# An antibody Fv against a putative Fis-like DNA-binding protein

The binder covers a largely helical surface on a putative Fis-like DNA-binding protein from a Pseudomonadales bacterium. One part mixes hydrophobic and acidic side chains, while the other, near the C-terminus, is rich in arginine and lysine.

Target sequence: MAKKNISKAVRRTVEAYIADMEDQEITDLYELVLKEVEAPMLNSVLRHTGNNQSKTATMLGLSRGTLRKKLRKYRLL

Starting design: VH: EVKLEESGGGLVQPGGSMKLSCVASGFNLLLYFINWVRQSPEKGLEWVAEIQLGLLSDVTYYAESVKGRFTISSDKSKRSVYLQMNNLRAEDTGIYFCSLDNVSGDYWGQGTLVTVSS VL: QAVVTQESALTTSPGETVTLTCRSSTGALADEGNVNWVQEKPDHLFTGLIGGDGSRVPGVPARFSGSLIGDKAALTITGAQTDDEAIYFCALLKIGSGVFGGGTKLTVL

Predicted structure:
């Protein structure tokens, strides 16, 4: 059974974006895709823990310092 | 190499409309939090609106003082961001800047003056 | 909504180290969002100095540094120069929210 999952969503989004850009130059696609995945993941886990950064870091398998750096990156701090 | 240039300001009567533009040369706008900020003698620097560009869809936010009157939008192919301002009031008078923030960078244009006066 | 407070004015001399501060009304500033520092020179020329991760914006001279200590953010100018005379703003930035301080007028005599 094929799963509707993150891999499929990422592939479809990337393919749609490339198509929308037609002949325009595409740069930074790695970072743009990472942003589309990381920000909602961080936000969802933060919401689950009631904005508890220590618990959020534990759930994500990140150090607290790494978590805070990513939260600053996405203005979720 | 990188440049932000606002345009579209000028004199407008209360109740009028105006559209500001910000052209970003040398920037990939999808990497930045994009803001309009205004400066006035009475209120200093005031954040007005934010747009975050996504691969397929954008997210917008507004200061309470401008909600329902202002609309931020973009044209990714022109590397441009716009601020449509409707039902303008004297208190909207100020110099309007676009700014780009990607955490380690913070870049500002030279601003465009909006004067709302009879 | 947080209120961001800065010294209204500071005076320093060329070669001295000066520190400008930024505080939030709602508690520990470091936990309330990203803190940026921006310089304003005549006529309304804004230059970002310190980004939200505390690093210097590319192209900004090394004498400018930012820090977050307890409930305040600080901009330190190590070895002030006469053309550092300007107004300095801090900003507290979150998704869909931005609050600027009133600015500190730095005079270099």
């Amino acid at each position: 059974m094929a799963k509707k999952n993150i891999s499929k969503a990422v592939r479809r989004t990337v393919e749609a974006y490339i198509a929308d850009m037609e002949d325009q130059e595409i740069t930074d696609l790695y970072e743009l895709v990472l942003k589309e995945v990381e920000a909602p993941m961080l936000n969802s886990v933060l919401r689950h823990t009631g904005n508890n950064q220590s618990k959020t870091a534990t759930m994500l398998g990140l150090s607290r310092g790494t978590l805070r750096k990513k939260l600053r990156k996405y203005r979720l701090l | 190499e990188v440049k932000l240039e606002e345009s579209g300001g000028g004199l407008v009567q209360p109740g009028g409309s105006m559209k500001l533009s910000c052209v970003a040369s040398g920037f990939n706008l999808l990497l930045y939090f994009i803001n309009w900020v205004r400066q006035s003698p009475e209120k200093g620097l005031e954040w007005v609106a934010e747009i975050q560009l996504g691969l397929l869809s954008d997210v917008t936010y507004y200061a309470e003082s401008v909600k329902g009157r202002f609309t931020i939008s973009s044209d990714k192919s022109k590397r441009s961001v716009y601020l449509q301002m409707n039902n303008l009031r004297a208190e909207d008078t100020g110099i309007y800047f676009c700014s780009l923030d990607n955490v380690s960078g913070d870049y500002w244009g030279q601003g465009t003056l909006v004067t709302v006066s009879s | 909504q947080a209120v961001v407070t800065q010294e209204s004015a500071l005076t320093t001399s060329p070669g001295e180290t000066v520190t400008l501060t930024c505080r939030s009304s709602t508690g520990a500033l470091a936990d309330e969002g990203n803190v940026n520092w921006v310089q304003e020179k005549p006529d309304h020329l804004f230059t970002g100095l310190i980004g939200g991760d505390g690093s210097r914006v590319p192209g900004v001279p090394a004498r400018f540094s930012g820090s977050l200590i307890g409930d305040k953010a600080a901009l330190t100018i190590t070895g002030a120069q006469t053309d550092d005379e300007a107004i300095y703003f801090c900003a507290l930035l979150k998704i869909g929210s931005g609050v600027f301080g009133g600015g500190t007028k730095l005079t270099v005599l």

All structures and changes in binding are computed, and none has been confirmed by measurement. Numbering is sequential along each chain. Binder residues carry VH or VL, and unprefixed residues belong to the target. Each mutant is built on and compared with the working design, the best so far, which stays unchanged unless stated.

## The Tyr17 patch and the C-terminal tail

Predicted binding after VH L30W + VL E32L is far worse than that of the starting design. In CDR-H1, VH Leu30 rests against Tyr17 and Leu32 and hydrogen-bonds to Lys35 through its backbone, whereas VL Glu32 only grazes Leu77. The mutant yields no reliable model of the complex. Tryptophan may crowd the patch, but the swaps cannot be separated.

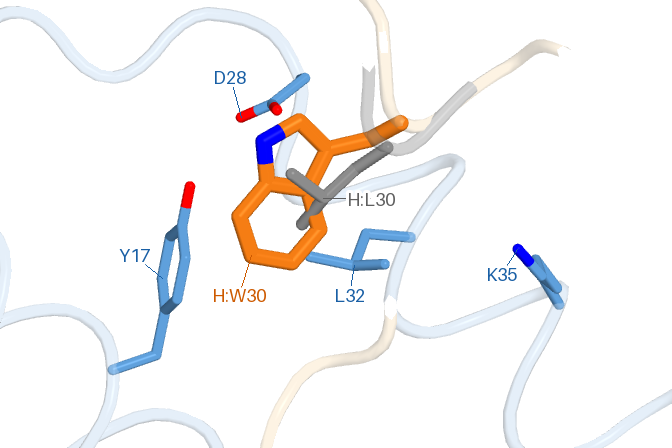
VH L30W beside Tyr17, Asp28, Leu32 and Lys35, with the old side chain gray, the new one orange and target residues blue. Dashes in these pictures mark polar contacts in a single prediction; the discussion ignores those that don't recur across predictions.

With VH D101W, the binder is expected to bind far less avidly. VH Asp101, in CDR-H3, forms a salt bridge with Arg75. Tryptophan replaces that small acid with a large neutral ring, which probably does not fit, and the binder's placement becomes uncertain.

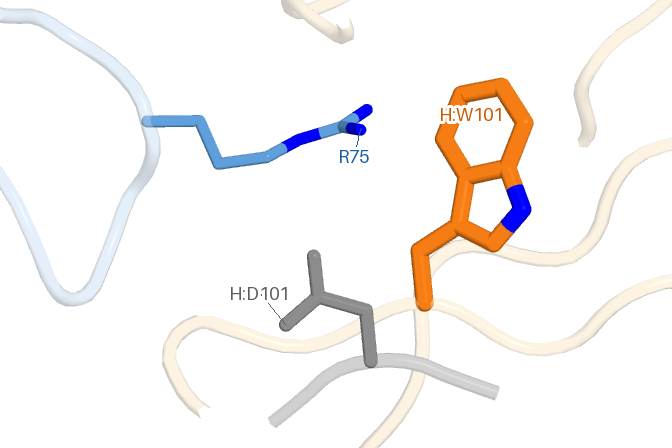
VH D101W beside Arg75.

On these predictions, VH G105S + VL N34V + VL I95K is a gain for binding, and it becomes the working design. Neither residue at VH 105 touches the target consistently. VL Val34 stays against Arg72 without asparagine's hydrogen bond to its backbone. In CDR-L3, VL Lys95 trades isoleucine's packing and backbone bond at the tail for glancing contacts, and the bridge from VH Glu50 to Arg75 disappears. These losses do not explain the improvement.

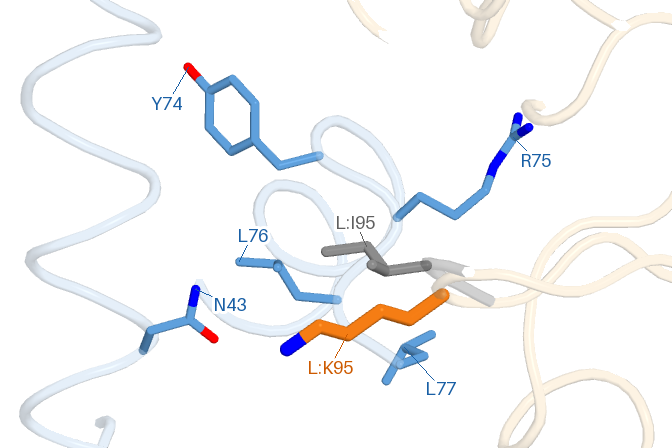
VL I95K among Asn43, Tyr74, Arg75, Leu76 and Leu77.

## The helical face and the Arg68–Arg72 edge

Introducing VH L55V + VH L56F leaves predicted binding essentially unaltered. In CDR-H2, VH Leu55 reaches Thr13, Tyr17, Leu32, Val33 and Glu36. Valine retains only Thr13 and Glu36, including the backbone bond to the latter, while VH Phe56 still meets Thr13. A new hydrogen bond from VH Asn28 to Tyr17 may offset the lost packing.

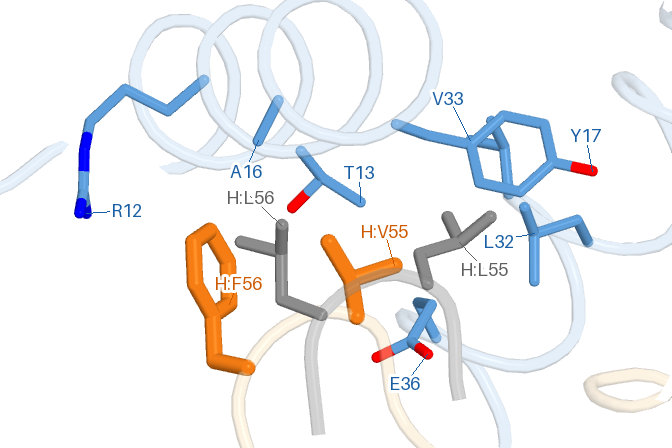
VH L55V + VH L56F near Thr13, Tyr17, Leu32, Val33 and Glu36.

Modelled binding after VL V34Y is worse than that of the working design. Valine lies against Arg72, but tyrosine scarcely reaches it. VL Ala30 loses its backbone bond to Arg72 and VL Asp31 its salt bridge with Arg68, although VH Glu50 regains Arg75. The ring plausibly displaces CDR-L1.

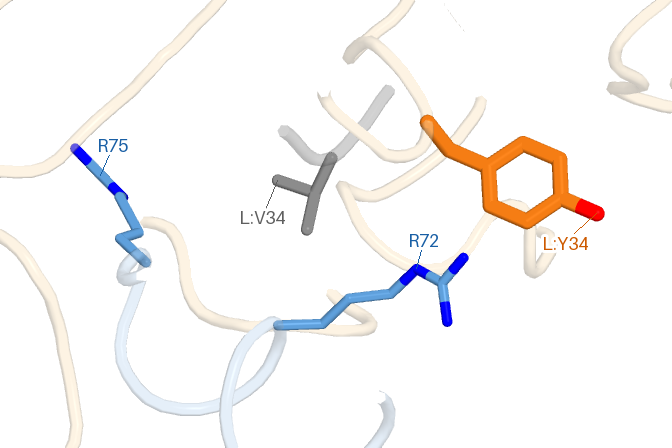
VL V34Y beside Arg72 and Arg75.

With VH L31I, the binder is expected to bind much as before. Both isomers contact Asp28 and Leu32, so the position of the branch seems unimportant.

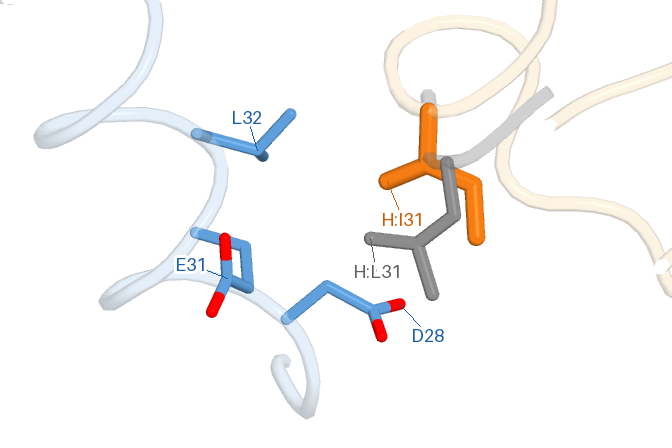
VH L31I near Asp28, Glu31 and Leu32.

By computation, VL A30D is a large loss for binding. The backbone of VL Ala30 hydrogen-bonds to Arg68 and Arg72, whereas aspartate holds no lasting contact. VL Leu93 also leaves Arg75, though the VH Glu50 bridge returns. An acid might seem suited to these arginines, but the backbone's placement apparently matters more.

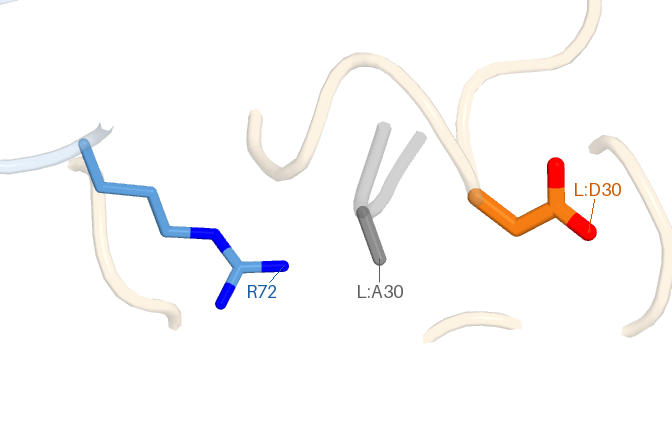
VL A30D beside Arg72.

Introducing VH L31R + VH L56I makes little predicted difference to binding. VH Arg31 preserves leucine's packing and adds a salt bridge with Asp28, while VH Ile56 loosens the contact with Thr13. The effects may cancel, or both may be small.

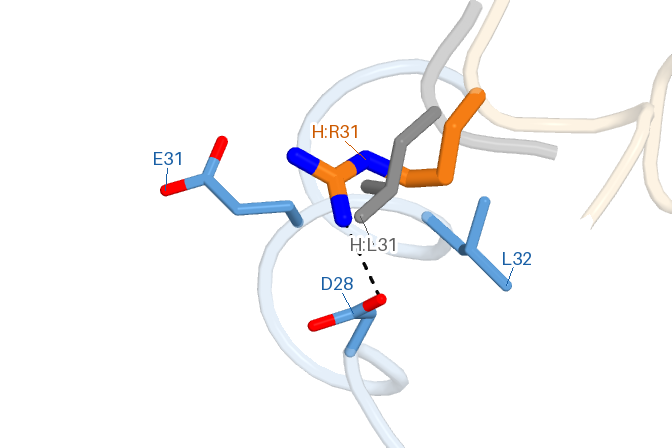
VH L31R near Asp28, Glu31 and Leu32.

## Around Arg75

Predicted binding after VH F33Y + VH V103F + VL L93V falls below that of the working design. VH Tyr33 exchanges packing against Tyr74 for a hydrogen bond to the Lys73 backbone, VH Phe103 extends from Lys73 to Arg72, and VL Val93 keeps Arg75. VH Glu50 and VL Lys95 also engage Arg75, so the contacts offer no clear explanation.

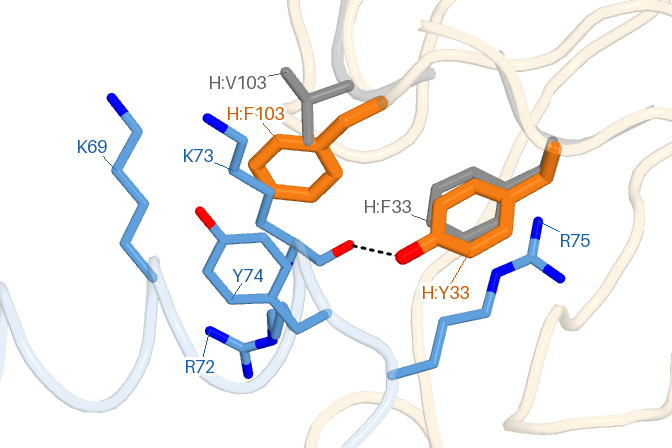
VH F33Y + VH V103F near Arg72, Lys73, Tyr74 and Arg75.

With VL K94Q + VL K95E, the binder is expected to bind much less avidly. Both lysines only skim the tail, and their replacements hydrogen-bond to the backbones of Leu77 and Arg75, respectively. However, VL Ala30 loses its bonds to Arg68 and Arg72, and VL Asp31 holds Arg68 by a backbone bond instead of a salt bridge. The new bonds may come at the expense of CDR-L1.

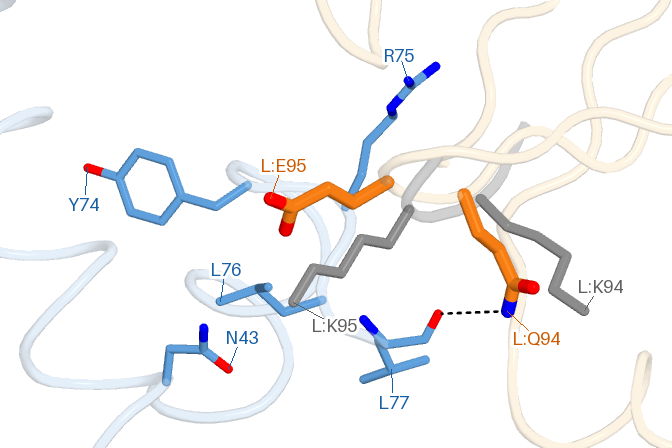
VL K94Q + VL K95E near Arg75, Leu76 and Leu77.

In the models, VH D101N is about neutral for binding. The salt bridge with Arg75 becomes a hydrogen bond, VL Lys95 settles against Arg75, and VL Ala30 releases Arg72. Given the tryptophan result, compact size and polarity appear more important here than charge.

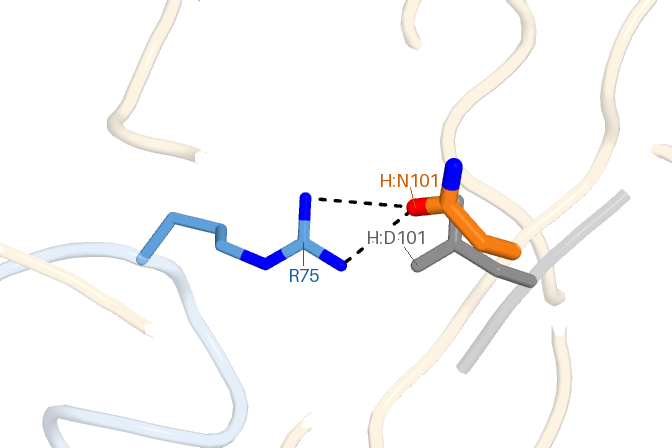
VH D101N beside Arg75.

## The heavy- and light-chain loops across the site

Introducing VH N28Y + VH L55R + VH L56F impairs predicted binding. VH Tyr28 gives up the bond to the Thr27 backbone and moves against Met21 and Gln24. VH Arg55 forfeits leucine's hydrophobic contacts, VH Phe56 disengages, and VH Leu30 loses Leu32. Since VH L56F was tolerated alongside valine, suspicion falls on the other swaps, perhaps a charge unsuited to the hydrophobic patch.

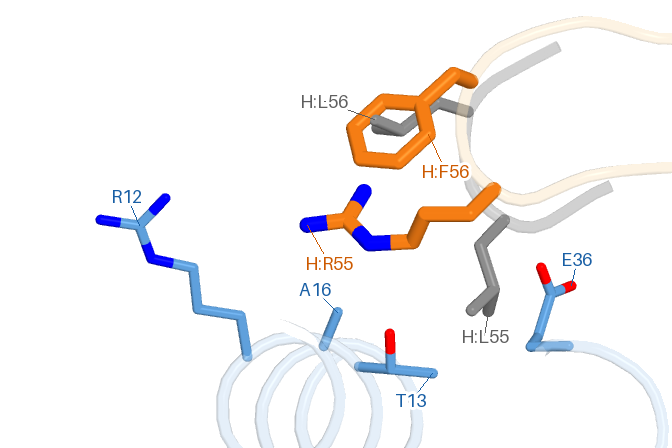
VH L55R + VH L56F near Arg12, Thr13, Ala16 and Glu36, with the old binder superposed on the new pose.

Computed binding after VH D106S + VL K94R is on par with that of the working design. VH 106 stays clear of persistent contact, and VL Arg94 brushes Arg75 and Leu77 just as lysine does.

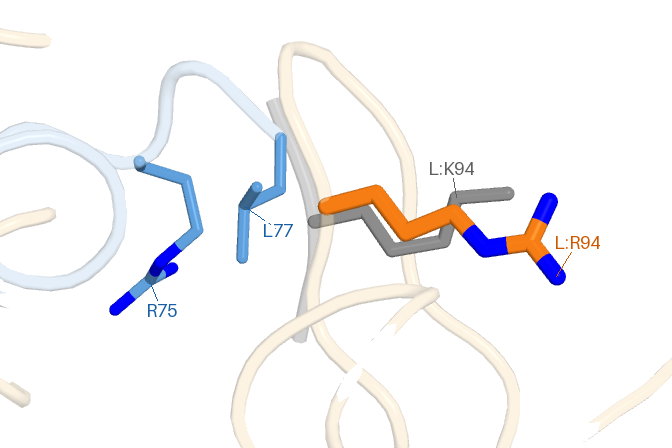
VL K94R beside Arg75 and Leu77.

With VH L53F + VH D101Y + VL L93M, the binder is expected to bind far less avidly. VH Phe53 keeps the backbone bond to Lys35, and VL Met93 stays against Arg75. VH Tyr101 replaces the salt bridge with packing and a hydrogen bond, but CDR-L1 loses its bonds to Arg68 and Arg72. Bulk at VH 101 is again a plausible cause, though not isolated here.

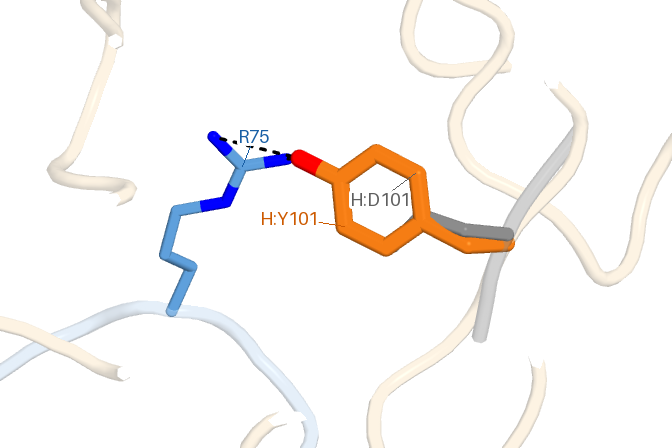
VH D101Y beside Arg75.

As modelled, VL D31Y + VL G33M is a loss for binding. VL Tyr31 abandons the salt bridge with Arg68, and VL Met33, like glycine, makes only marginal contact. VL Ala30 and VL Val34 lose their holds as well, again suggesting that CDR-L1 accommodates bulk poorly.

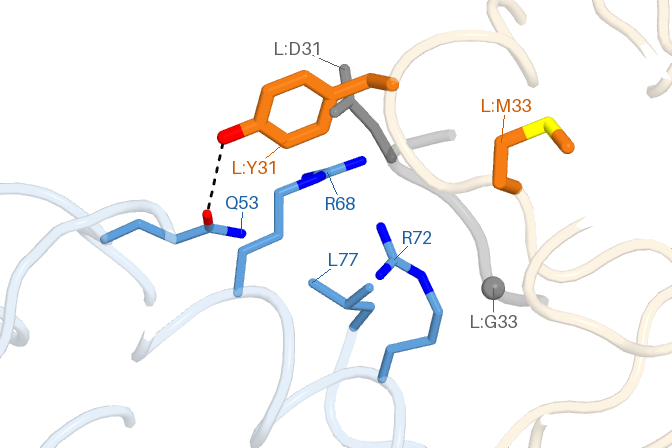
VL D31Y + VL G33M near Gln53, Arg68, Arg72 and Leu77.

Introducing VH V103Q + VL K94R boosts predicted binding, and both swaps are carried forward. VH Gln103 lies against Lys73 as valine does, and VL Arg94 remains peripheral. The earlier neutral mutant containing VL K94R hints that glutamine contributes, perhaps by suiting its charged surroundings, but no new contact shows why.

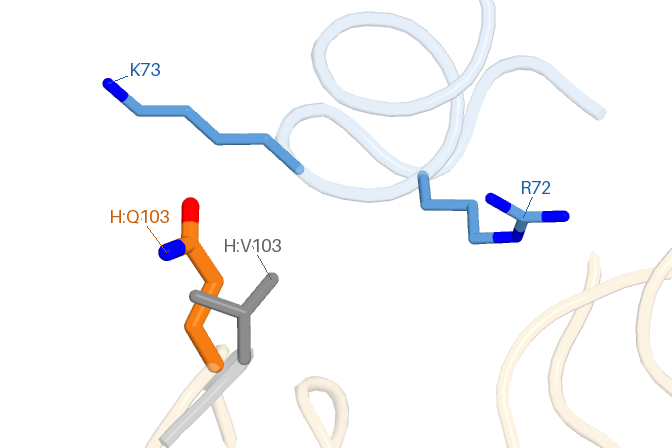
VH V103Q beside Arg72 and Lys73.

## The face from Tyr17 to Glu36

Predicted binding after VH G54L is better than that of the working design, which this mutant replaces. Glycine hardly reaches Glu36, whereas leucine packs against it. VH Asn28 gains hydrogen bonds to Thr27 and VH Leu30 gains contact with Tyr17, while VL Lys95 loses a backbone bond to Leu77. Leucine probably fills unused space and steadies the neighbouring loops.

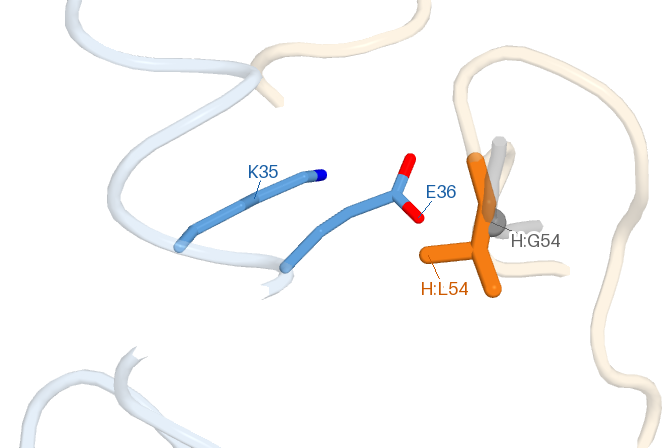
VH G54L beside Lys35 and Glu36.

With VH L30Y, the binder is expected to bind less avidly. Tyrosine retains leucine's contacts and adds a hydrogen bond to Asp20, but VH Asn28 shifts from Thr27 to Tyr17 and VH Leu55 loses Val33. As with tryptophan, the ring may be too large, disturbing its neighbours.

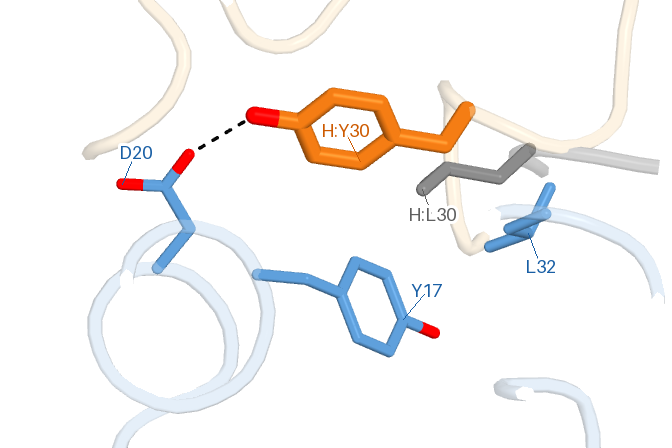
VH L30Y near Tyr17, Asp20 and Leu32.

## What the target asks of a binder

The best design carries VH G54L + VH V103Q + VH G105S + VL N34V + VL K94R + VL I95K. It is predicted to bind far better than the starting design, with a confidently modelled interface.

Final design: VH: EVKLEESGGGLVQPGGSMKLSCVASGFNLLLYFINWVRQSPEKGLEWVAEIQLLLLSDVTYYAESVKGRFTISSDKSKRSVYLQMNNLRAEDTGIYFCSLDNQSSDYWGQGTLVTVSS VL: QAVVTQESALTTSPGETVTLTCRSSTGALADEGVVNWVQEKPDHLFTGLIGGDGSRVPGVPARFSGSLIGDKAALTITGAQTDDEAIYFCALLRKGSGVFGGGTKLTVL

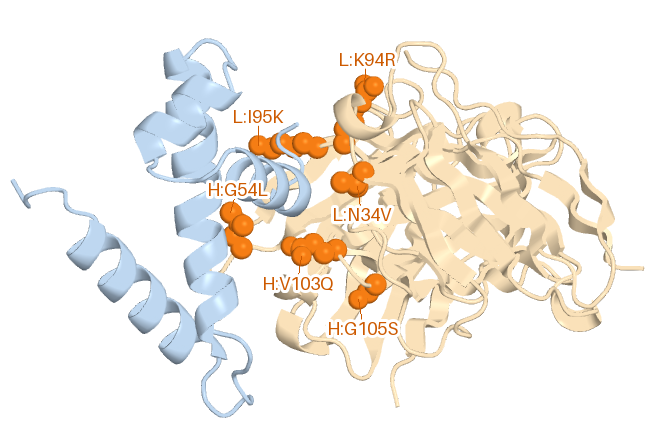
The final complex, with the target pale blue, the binder pale orange and side chains that differ from the start as orange spheres.

On the face formed by Tyr17, Leu32 and Glu36, the predictions favor aliphatic side chains: leucine at VH 30 and VH 54, and leucine or valine at VH 55. VH 31 and VH 56 are more permissive.

At the basic end, they favor aspartate or asparagine at VH 101 for Arg75, and a compact CDR-L1 in which VL Ala30, VL Asp31 and VL Val34 hold Arg68 and Arg72. Glutamine at VH 103 and basic residues at VL 94 and VL 95 are supported only in combination with other swaps.

The predictions argue against aromatic rings at VH 30, VH 101 and VL 34, against aspartate at VL 30, and against gaining a local hydrogen bond at the cost of CDR-L1's hold on the arginines.